The target is large ribosomal subunit protein uL18, or possibly one domain of it.

Target sequence: MKYTRKDSIIKRHRRVRKKVFGTSERPRLSVFRSNMHIYAQVIDDTKQHTLVAASTLEAEVKSTIKSGANCDASIQIGKLIAQRSLEKGIEKVVFDRGGNLYHGRVKALAEAAREAGLDF

Starting antibody Fv, with heavy (HC) and light (LC) chains each numbered sequentially: VH: QVQLVESGPALVKPTQTLTLTCSFSGFSLPAKALIFSWIRQPPGKALEWLALIRGSDKKFYSSSLKTRLTISKDTSKSQVVLTMTNMDPVDTATYYCARVKYDWLEGAWYPDLWGRGTLVTVSS VL: QPVLTQPPSASGTPGQRVTISCSGSSSNIGRYGVSWYQQVPGTAPKLLIYGNNKRPSGVPDRFSGSKSATSASLAISGLQSEDEADYYCAAWDSSNRFATVFGGGTKLTVL

Here is the predicted structure of the unmutated complex.
Amino acid sequence: MKYTRKDSIIKRHRRVRKKVFGTSERPRLSVFRSNMHIYAQVIDDTKQHTLVAASTLEAEVKSTIKSGANCDASIQIGKLIAQRSLEKGIEKVVFDRGGNLYHGRVKALAEAAREAGLDF
Amino acid sequence: QVQLVESGPALVKPTQTLTLTCSFSGFSLPAKALIFSWIRQPPGKALEWLALIRGSDKKFYSSSLKTRLTISKDTSKSQVVLTMTNMDPVDTATYYCARVKYDWLEGAWYPDLWGRGTLVTVSS
Amino acid sequence: QPVLTQPPSASGTPGQRVTISCSGSSSNIGRYGVSWYQQVPGTAPKLLIYGNNKRPSGVPDRFSGSKSATSASLAISGLQSEDEADYYCAAWDSSNRFATVFGGGTKLTVL
């Protein structure tokens, strides 16, 4: 039995279907971390549009933290993205850990967002 | 401008079901972003939290009263409704509807705006 | 019993400073921001302080709040006769999600 081009296409579609997709009713909460900072976005993938964003680069966040690279900063971003989302009527999201393990800073952000009231 | 107005006042008999409606208006946020709570105060006594409803219609109830309480929100009518079953004279109180906000810095939800309240009397 | 503990009464003379304490636990005041409410008899509660020490628009700066560990305090400076009211502290509690826990209230008398 040969491995066909059709089998290769099916495998690619399976990988694409595993990708997190946000709708207008349940947008995607995406997390990006760098060595120095953490970023969160709420994205409507049907419109390719960022609805809400928060990061440790913002002046009002900097005044409340010592470092943009730790779990405390990630907690603050989780709270802030949740507040901004809720003010726009966005409560239900689908979480996109962005290839990161659900651990450390990513977990801290997600759990703070849930505690603040995002549903995912 | 911004208003929360509870229905009533009401006189109910023991064992009857209380239904209260809170009409809300004048908020700058969309109705689906608004979060409401019901809070009561027996005469001369402290405030007691009853229930909360979120924009997603997710609902939370006082653990001691949850079997008697139902909260709902109709954003098309700009209303929040509280139903409380099996009323008893100890449930006589002023009932308040409140808007609830989140403070991200201190990580807390808090009632920030209150209706004028409505007296509910449960006859003996 | 209220989850948060307040003195049942407080008093002062016009122009003085009065403080009202609020004692909680690590599951509420120790973890989350405290809010304070003024209730003039016969009226609804009004927000005075949120997030421990923040005043909403329209609240005079003679009202201030603070928190240390599991306790909070409301201070009223330059006391005026219209400050005679009941005062409640409130906090969110981690043991019951989205529940607000209240203090028993403090009746403030202006002498």

All structures and binding effects described here are computed and, however plausible, have not been measured.

## Round 1: LC W92K

The starting design is the first template. Its LC W92, in CDR-L3, rests against the helical target residue E115. With LC W92K the design ranks worse, and the template stays.

The lysine only grazes target E115 and forms no salt bridge. HC W109 also loses its hydrogen bond to the backbone of target A116. A broad ring probably serves better here than a flexible chain, even one of complementary charge.

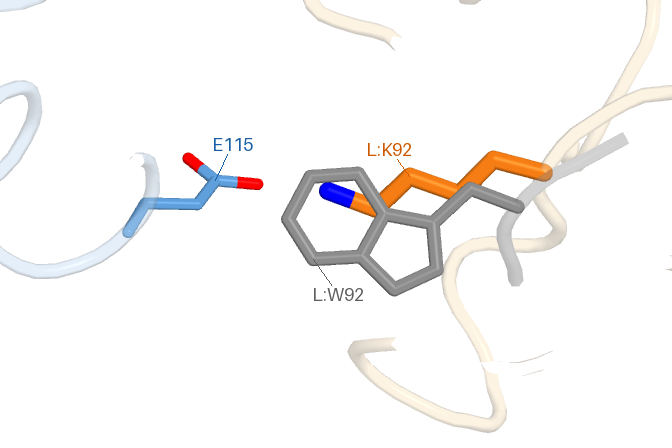
LC W92K beside target E115, with the old side chain gray, the new one orange and target residues blue. Dashes in these pictures mark polar contacts in a single prediction; a bond that most other predictions lack is treated as absent in the text.

## Round 2: HC P30I, LC Y32W

HC P30, in CDR-H1, brushes target E87, while LC Y32, in CDR-L1, lies against target E115 and hydrogen-bonds to it. Predicted affinity falls, and neither mutation is kept.

The isoleucine just reaches target K88. The tryptophan still covers target E115, but the hydrogen bond is gone. Losing the tyrosine hydroxyl is a plausible cost, though removing the proline may also contribute.

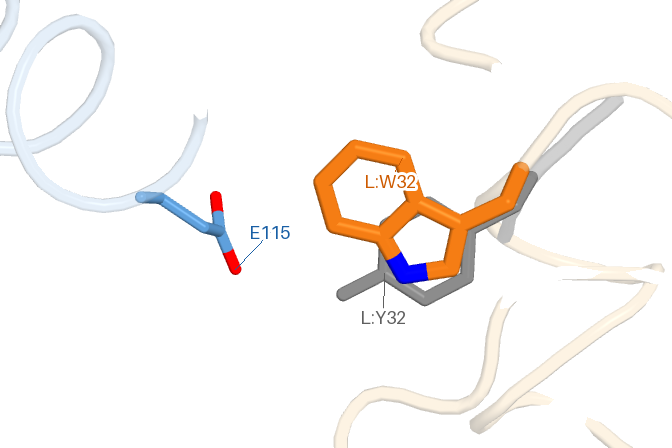
LC Y32W beside target E115.

## Round 3: HC Y102H/W104V

Both positions lie in CDR-H3. HC Y102 contacts target K79, Q83 and A116, and HC W104 spreads across the helical target residues E60, V61, Q76, K79, L80 and Q83. The variant is far inferior by the score and is dropped.

No reliable binding arrangement is predicted, so new contacts cannot be described. Shrinking both aromatics presumably removes much of the buried surface, in shares that cannot be separated.

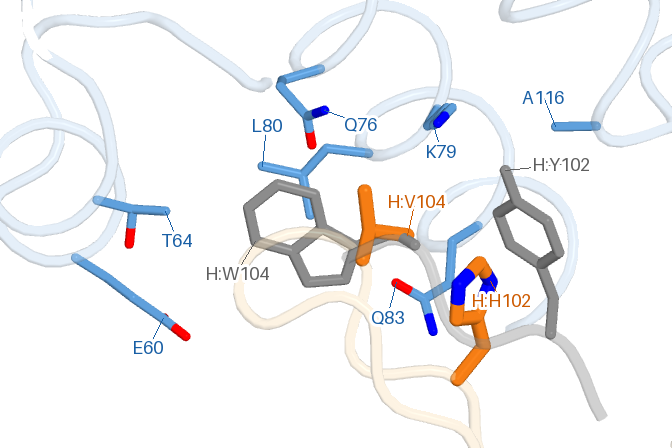
HC Y102H/W104V with target E60, T64, Q76, K79, L80, Q83 and A116.

## Round 4: LC Y32K/F98V

LC Y32 supplies a ring and a hydrogen bond to target E115, and LC F98, in CDR-L3, skims target E115 and G117. Replacing them makes predicted affinity fall steeply, so the template is unchanged.

The modelled placement becomes uncertain. As in round 1, offering a lysine near target E115 apparently fails to compensate for lost aromatic surface, although the valine could be responsible too.

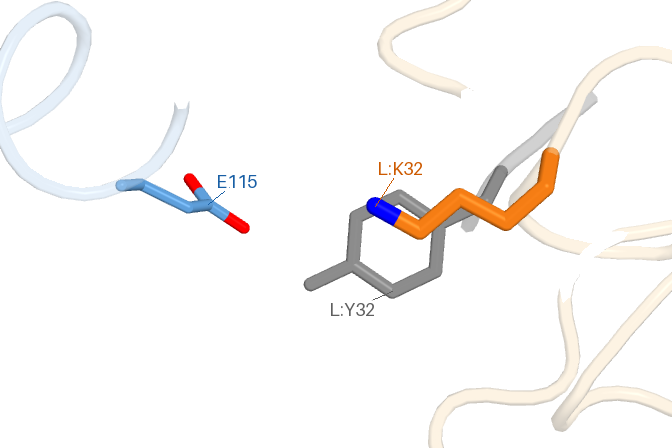
LC Y32K beside target E115.

## Round 5: HC W104Q, LC Y32N

Amides replace HC W104, which lies on the helical surface around target L80, and LC Y32, a partner of target E115. This design ranks far worse and is discarded.

Again the complex has no dependable geometry. Amides can form hydrogen bonds but offer little flat, nonpolar surface, so two separate parts of the interface probably weaken together.

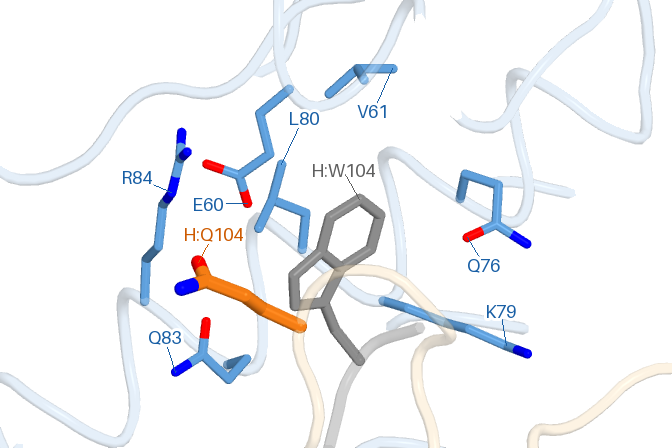
HC W104Q with target E60, V61, Q76, K79, L80, Q83 and R84.

## Round 6: LC F98W

LC F98, only marginally in contact with target E115 and G117, is mutated on its own. Predicted affinity rises, and LC F98W enters the template.

The tryptophan settles against target G117. Glycine has no side chain, leaving its backbone accessible, and the larger ring probably spans a gap that phenylalanine leaves open. Elsewhere, the backbones of HC W104 and L105 gain hydrogen bonds to target K79, while HC W109 loses its packing against target A116.

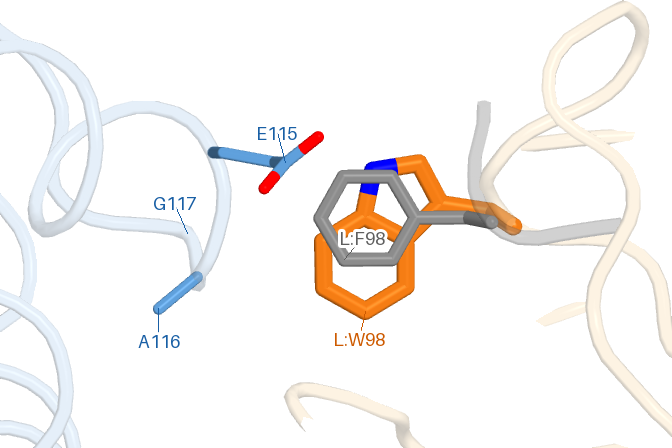
LC F98W with target E115, A116 and G117.

## Round 7: HC D103H/W109F

In CDR-H3, HC D103 has no persistent target contact. HC W109 leans on target L86 and hydrogen-bonds to the backbone of target A116. The double mutant is superior by the score and becomes the template.

The histidine reaches target Q83. The phenylalanine gives up the hydrogen bond but fits against both target L86 and A116, a nonpolar pair suited to a plain ring. HC Y102 gains contact with target L86 and HC W104 with target T64, while HC K32 and A33 lose theirs with target G89 and E87. Closer packing may explain the gain, as may removing an aspartate facing a helix that carries acidic residues; neither mutation can be credited alone.

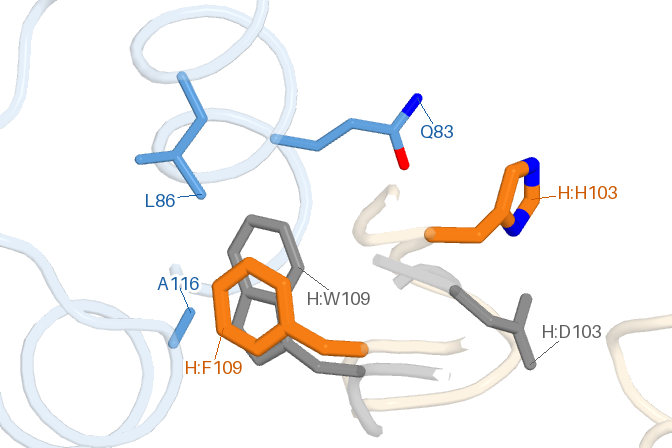
HC D103H/W109F with target Q83, L86 and A116.

## Round 8: HC L29D/K58A

HC L29, in CDR-H1, rests on target E87, and HC K58, in CDR-H2, now only brushes target D119. Predicted affinity is essentially unchanged, and the template stands.

Neither replacement holds a steady contact, while HC K32 regains target G89. The two lost contacts appear to be peripheral.

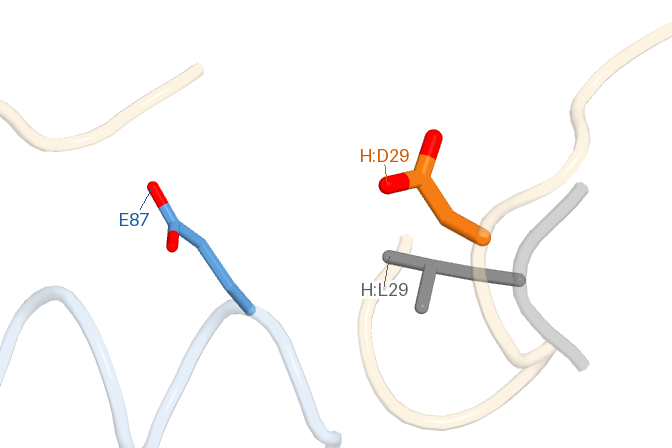
HC L29D near target E87.

## Round 9: HC Y102T/F109G

HC Y102 and F109 share target L86 and A116, with the tyrosine extending to target K79 and Q83. The mutant ranks far worse and is not retained.

Its position on the target cannot be predicted with confidence. Threonine is short and glycine has no side chain, so the nonpolar patch is probably left uncovered.

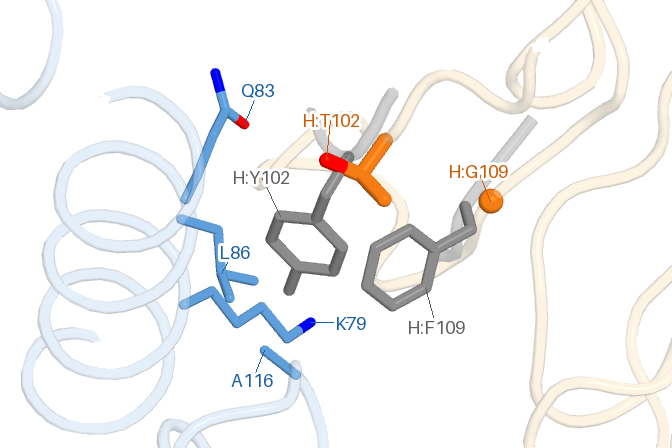
HC Y102T/F109G with target K79, Q83, L86 and A116.

## Round 10: HC R54Y/W104F

HC R54, in CDR-H2, contacts two target loop residues, forming a salt bridge with E91 and a hydrogen bond to the G117 backbone. HC W104 covers target E60, V61, T64, Q76, K79 and L80. Predicted affinity drops sharply, and both mutations are set aside.

The binder shifts. The tyrosine touches target G117 but reproduces neither polar bond, and HC S56 loses a hydrogen bond to target E91. The phenylalanine retains target E60, K79 and L80 but misses V61, T64 and Q76. Lost charge pairing and reduced reach are both likely causes.

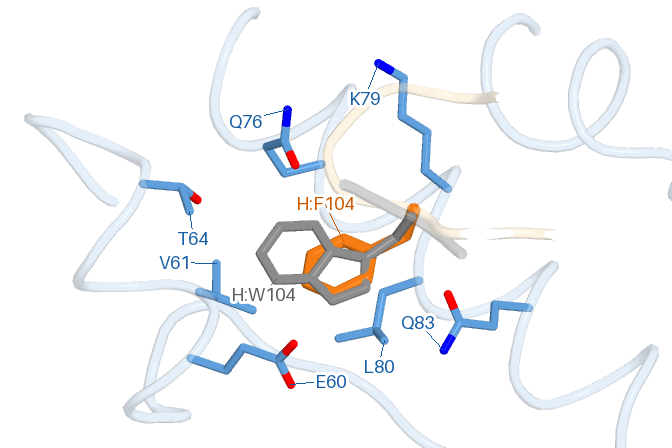
HC W104F with target E60, V61, T64, Q76, K79, L80 and Q83.

## Round 11: HC A31E

HC A31 sits in CDR-H1 without a lasting target contact. With glutamate there, the design ranks about the same, and the template is retained.

The glutamate likewise finds no partner, which fits its neutral effect. Neighbouring HC K32 and A33 recover contact with target G89 and E87, to no evident advantage.

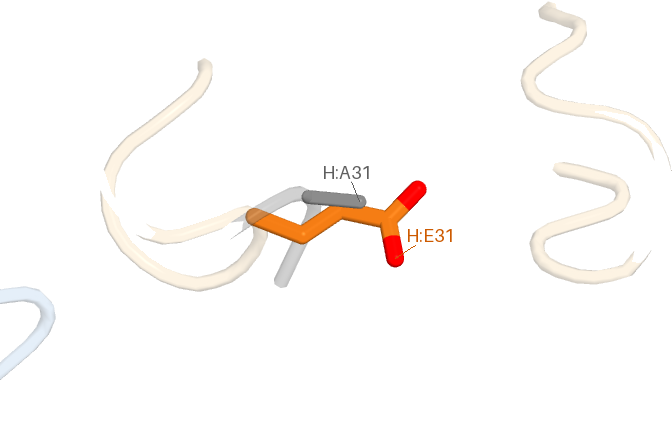
HC A31E, with no target residue close enough to be drawn.

## Round 12: HC H103Q, LC R97Y

HC H103 lies against target Q83, and LC R97, in CDR-L3, grazes target R114 and E115. The result is inferior by the score, leaving the template in place.

The glutamine hardly reaches target Q83, and the tyrosine keeps only a faint contact with target E115. HC W104 gains a hydrogen bond to target E60 and packing against Q83, but leaves T64. Looser packing or the loss of positive charge near target E115 could account for the decline.

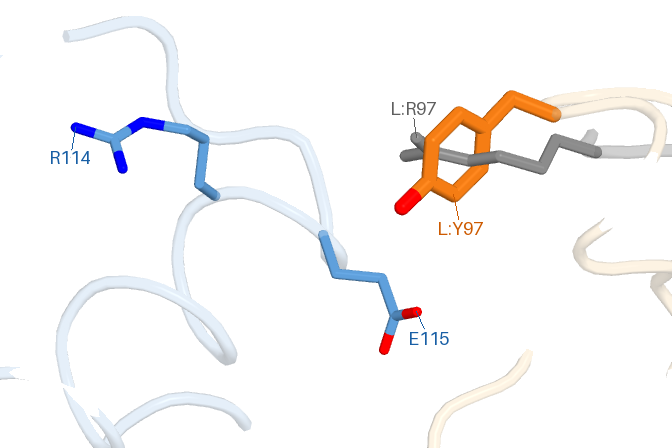
LC R97Y near target R114 and E115.

## Round 13: HC A31E/E106G

HC A31E returns alongside a mutation in CDR-H3, and neither original residue steadily touches the target. The pair ranks better, and both join the template.

Neither new residue makes a steady contact either. HC A33 regains target E87 and HC H103 loses target Q83, so contacts do not explain the gain. Because HC A31E alone is neutral, HC E106G is the likelier cause, by itself or in combination. Glycine may ease the loop's conformation, or losing the charge may reduce repulsion from acidic target residues.

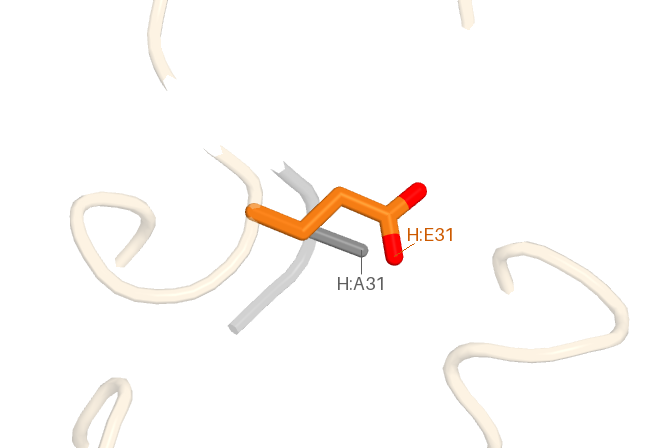
HC A31E, with no target residue near enough to appear.

## Round 14: HC L29A/Y102K

HC L29 by now only skims target E87, whereas HC Y102 contacts target K79, Q83, L86 and A116. Predicted affinity falls a long way, and the template is kept.

No trustworthy pose emerges. Since HC L29 is replaced without evident cost in round 8, the tyrosine is the likelier loss. Lysine would cover the patch poorly and bring positive charge near target K79.

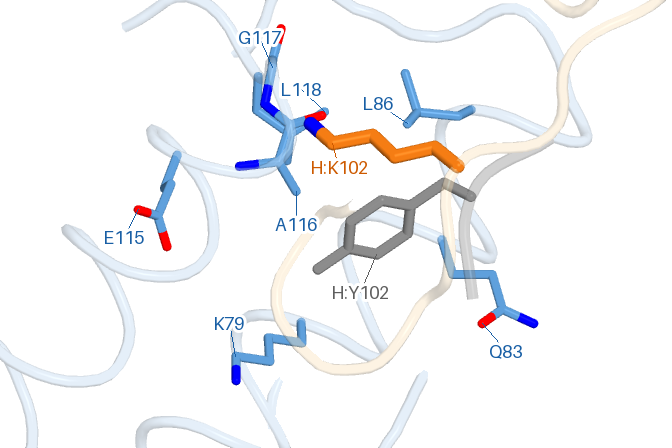
HC Y102K, laid onto the template's pose, with target K79, Q83, L86, E115, A116, G117 and L118.

## What the predictions favor

The best design is the round 13 template, carrying HC A31E/D103H/E106G/W109F and LC F98W. It ranks far better than the start, with a confidently predicted interface.

Final sequence: VH: QVQLVESGPALVKPTQTLTLTCSFSGFSLPEKALIFSWIRQPPGKALEWLALIRGSDKKFYSSSLKTRLTISKDTSKSQVVLTMTNMDPVDTATYYCARVKYHWLGGAFYPDLWGRGTLVTVSS VL: QPVLTQPPSASGTPGQRVTISCSGSSSNIGRYGVSWYQQVPGTAPKLLIYGNNKRPSGVPDRFSGSKSATSASLAISGLQSEDEADYYCAAWDSSNRWATVFGGGTKLTVL

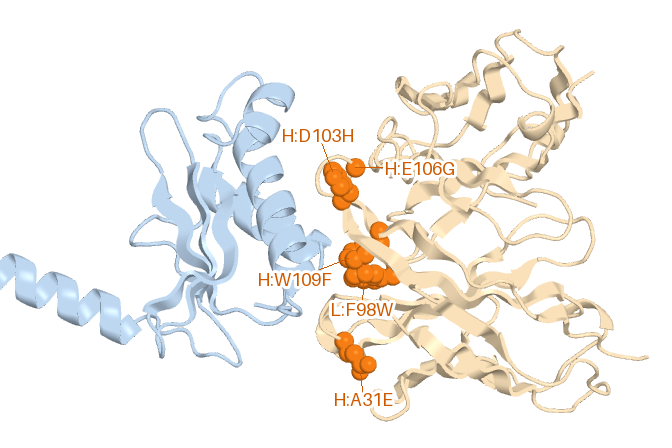
The final complex, with the target pale blue, the binder pale orange and side chains that differ from the start as orange spheres.

The predictions favor aromatic coverage of the target's helices: tryptophan at HC 104 across target V61, T64, Q76, K79 and L80, and tyrosine at HC 102 with phenylalanine at HC 109 over target L86 and A116. On the light chain, they favor tryptophan at LC 98 against target G117 and at LC 92 against target E115.

Polar partners complete the modelled interface. HC R54 and S56 engage target E91, while LC R31 forms a salt bridge and LC Y32 a hydrogen bond with target E115. Histidine at HC 103 and glycine at HC 106, both replacing acids, belong to improved designs, though neither is tested alone. HC 29, 31 and 58 appear tolerant.

The changes to avoid are shrinking HC Y102 or W104, trading interface rings for lysines or amides, and giving up the polar bonds of HC R54 or LC Y32, bearing in mind that most of this evidence comes from paired mutations.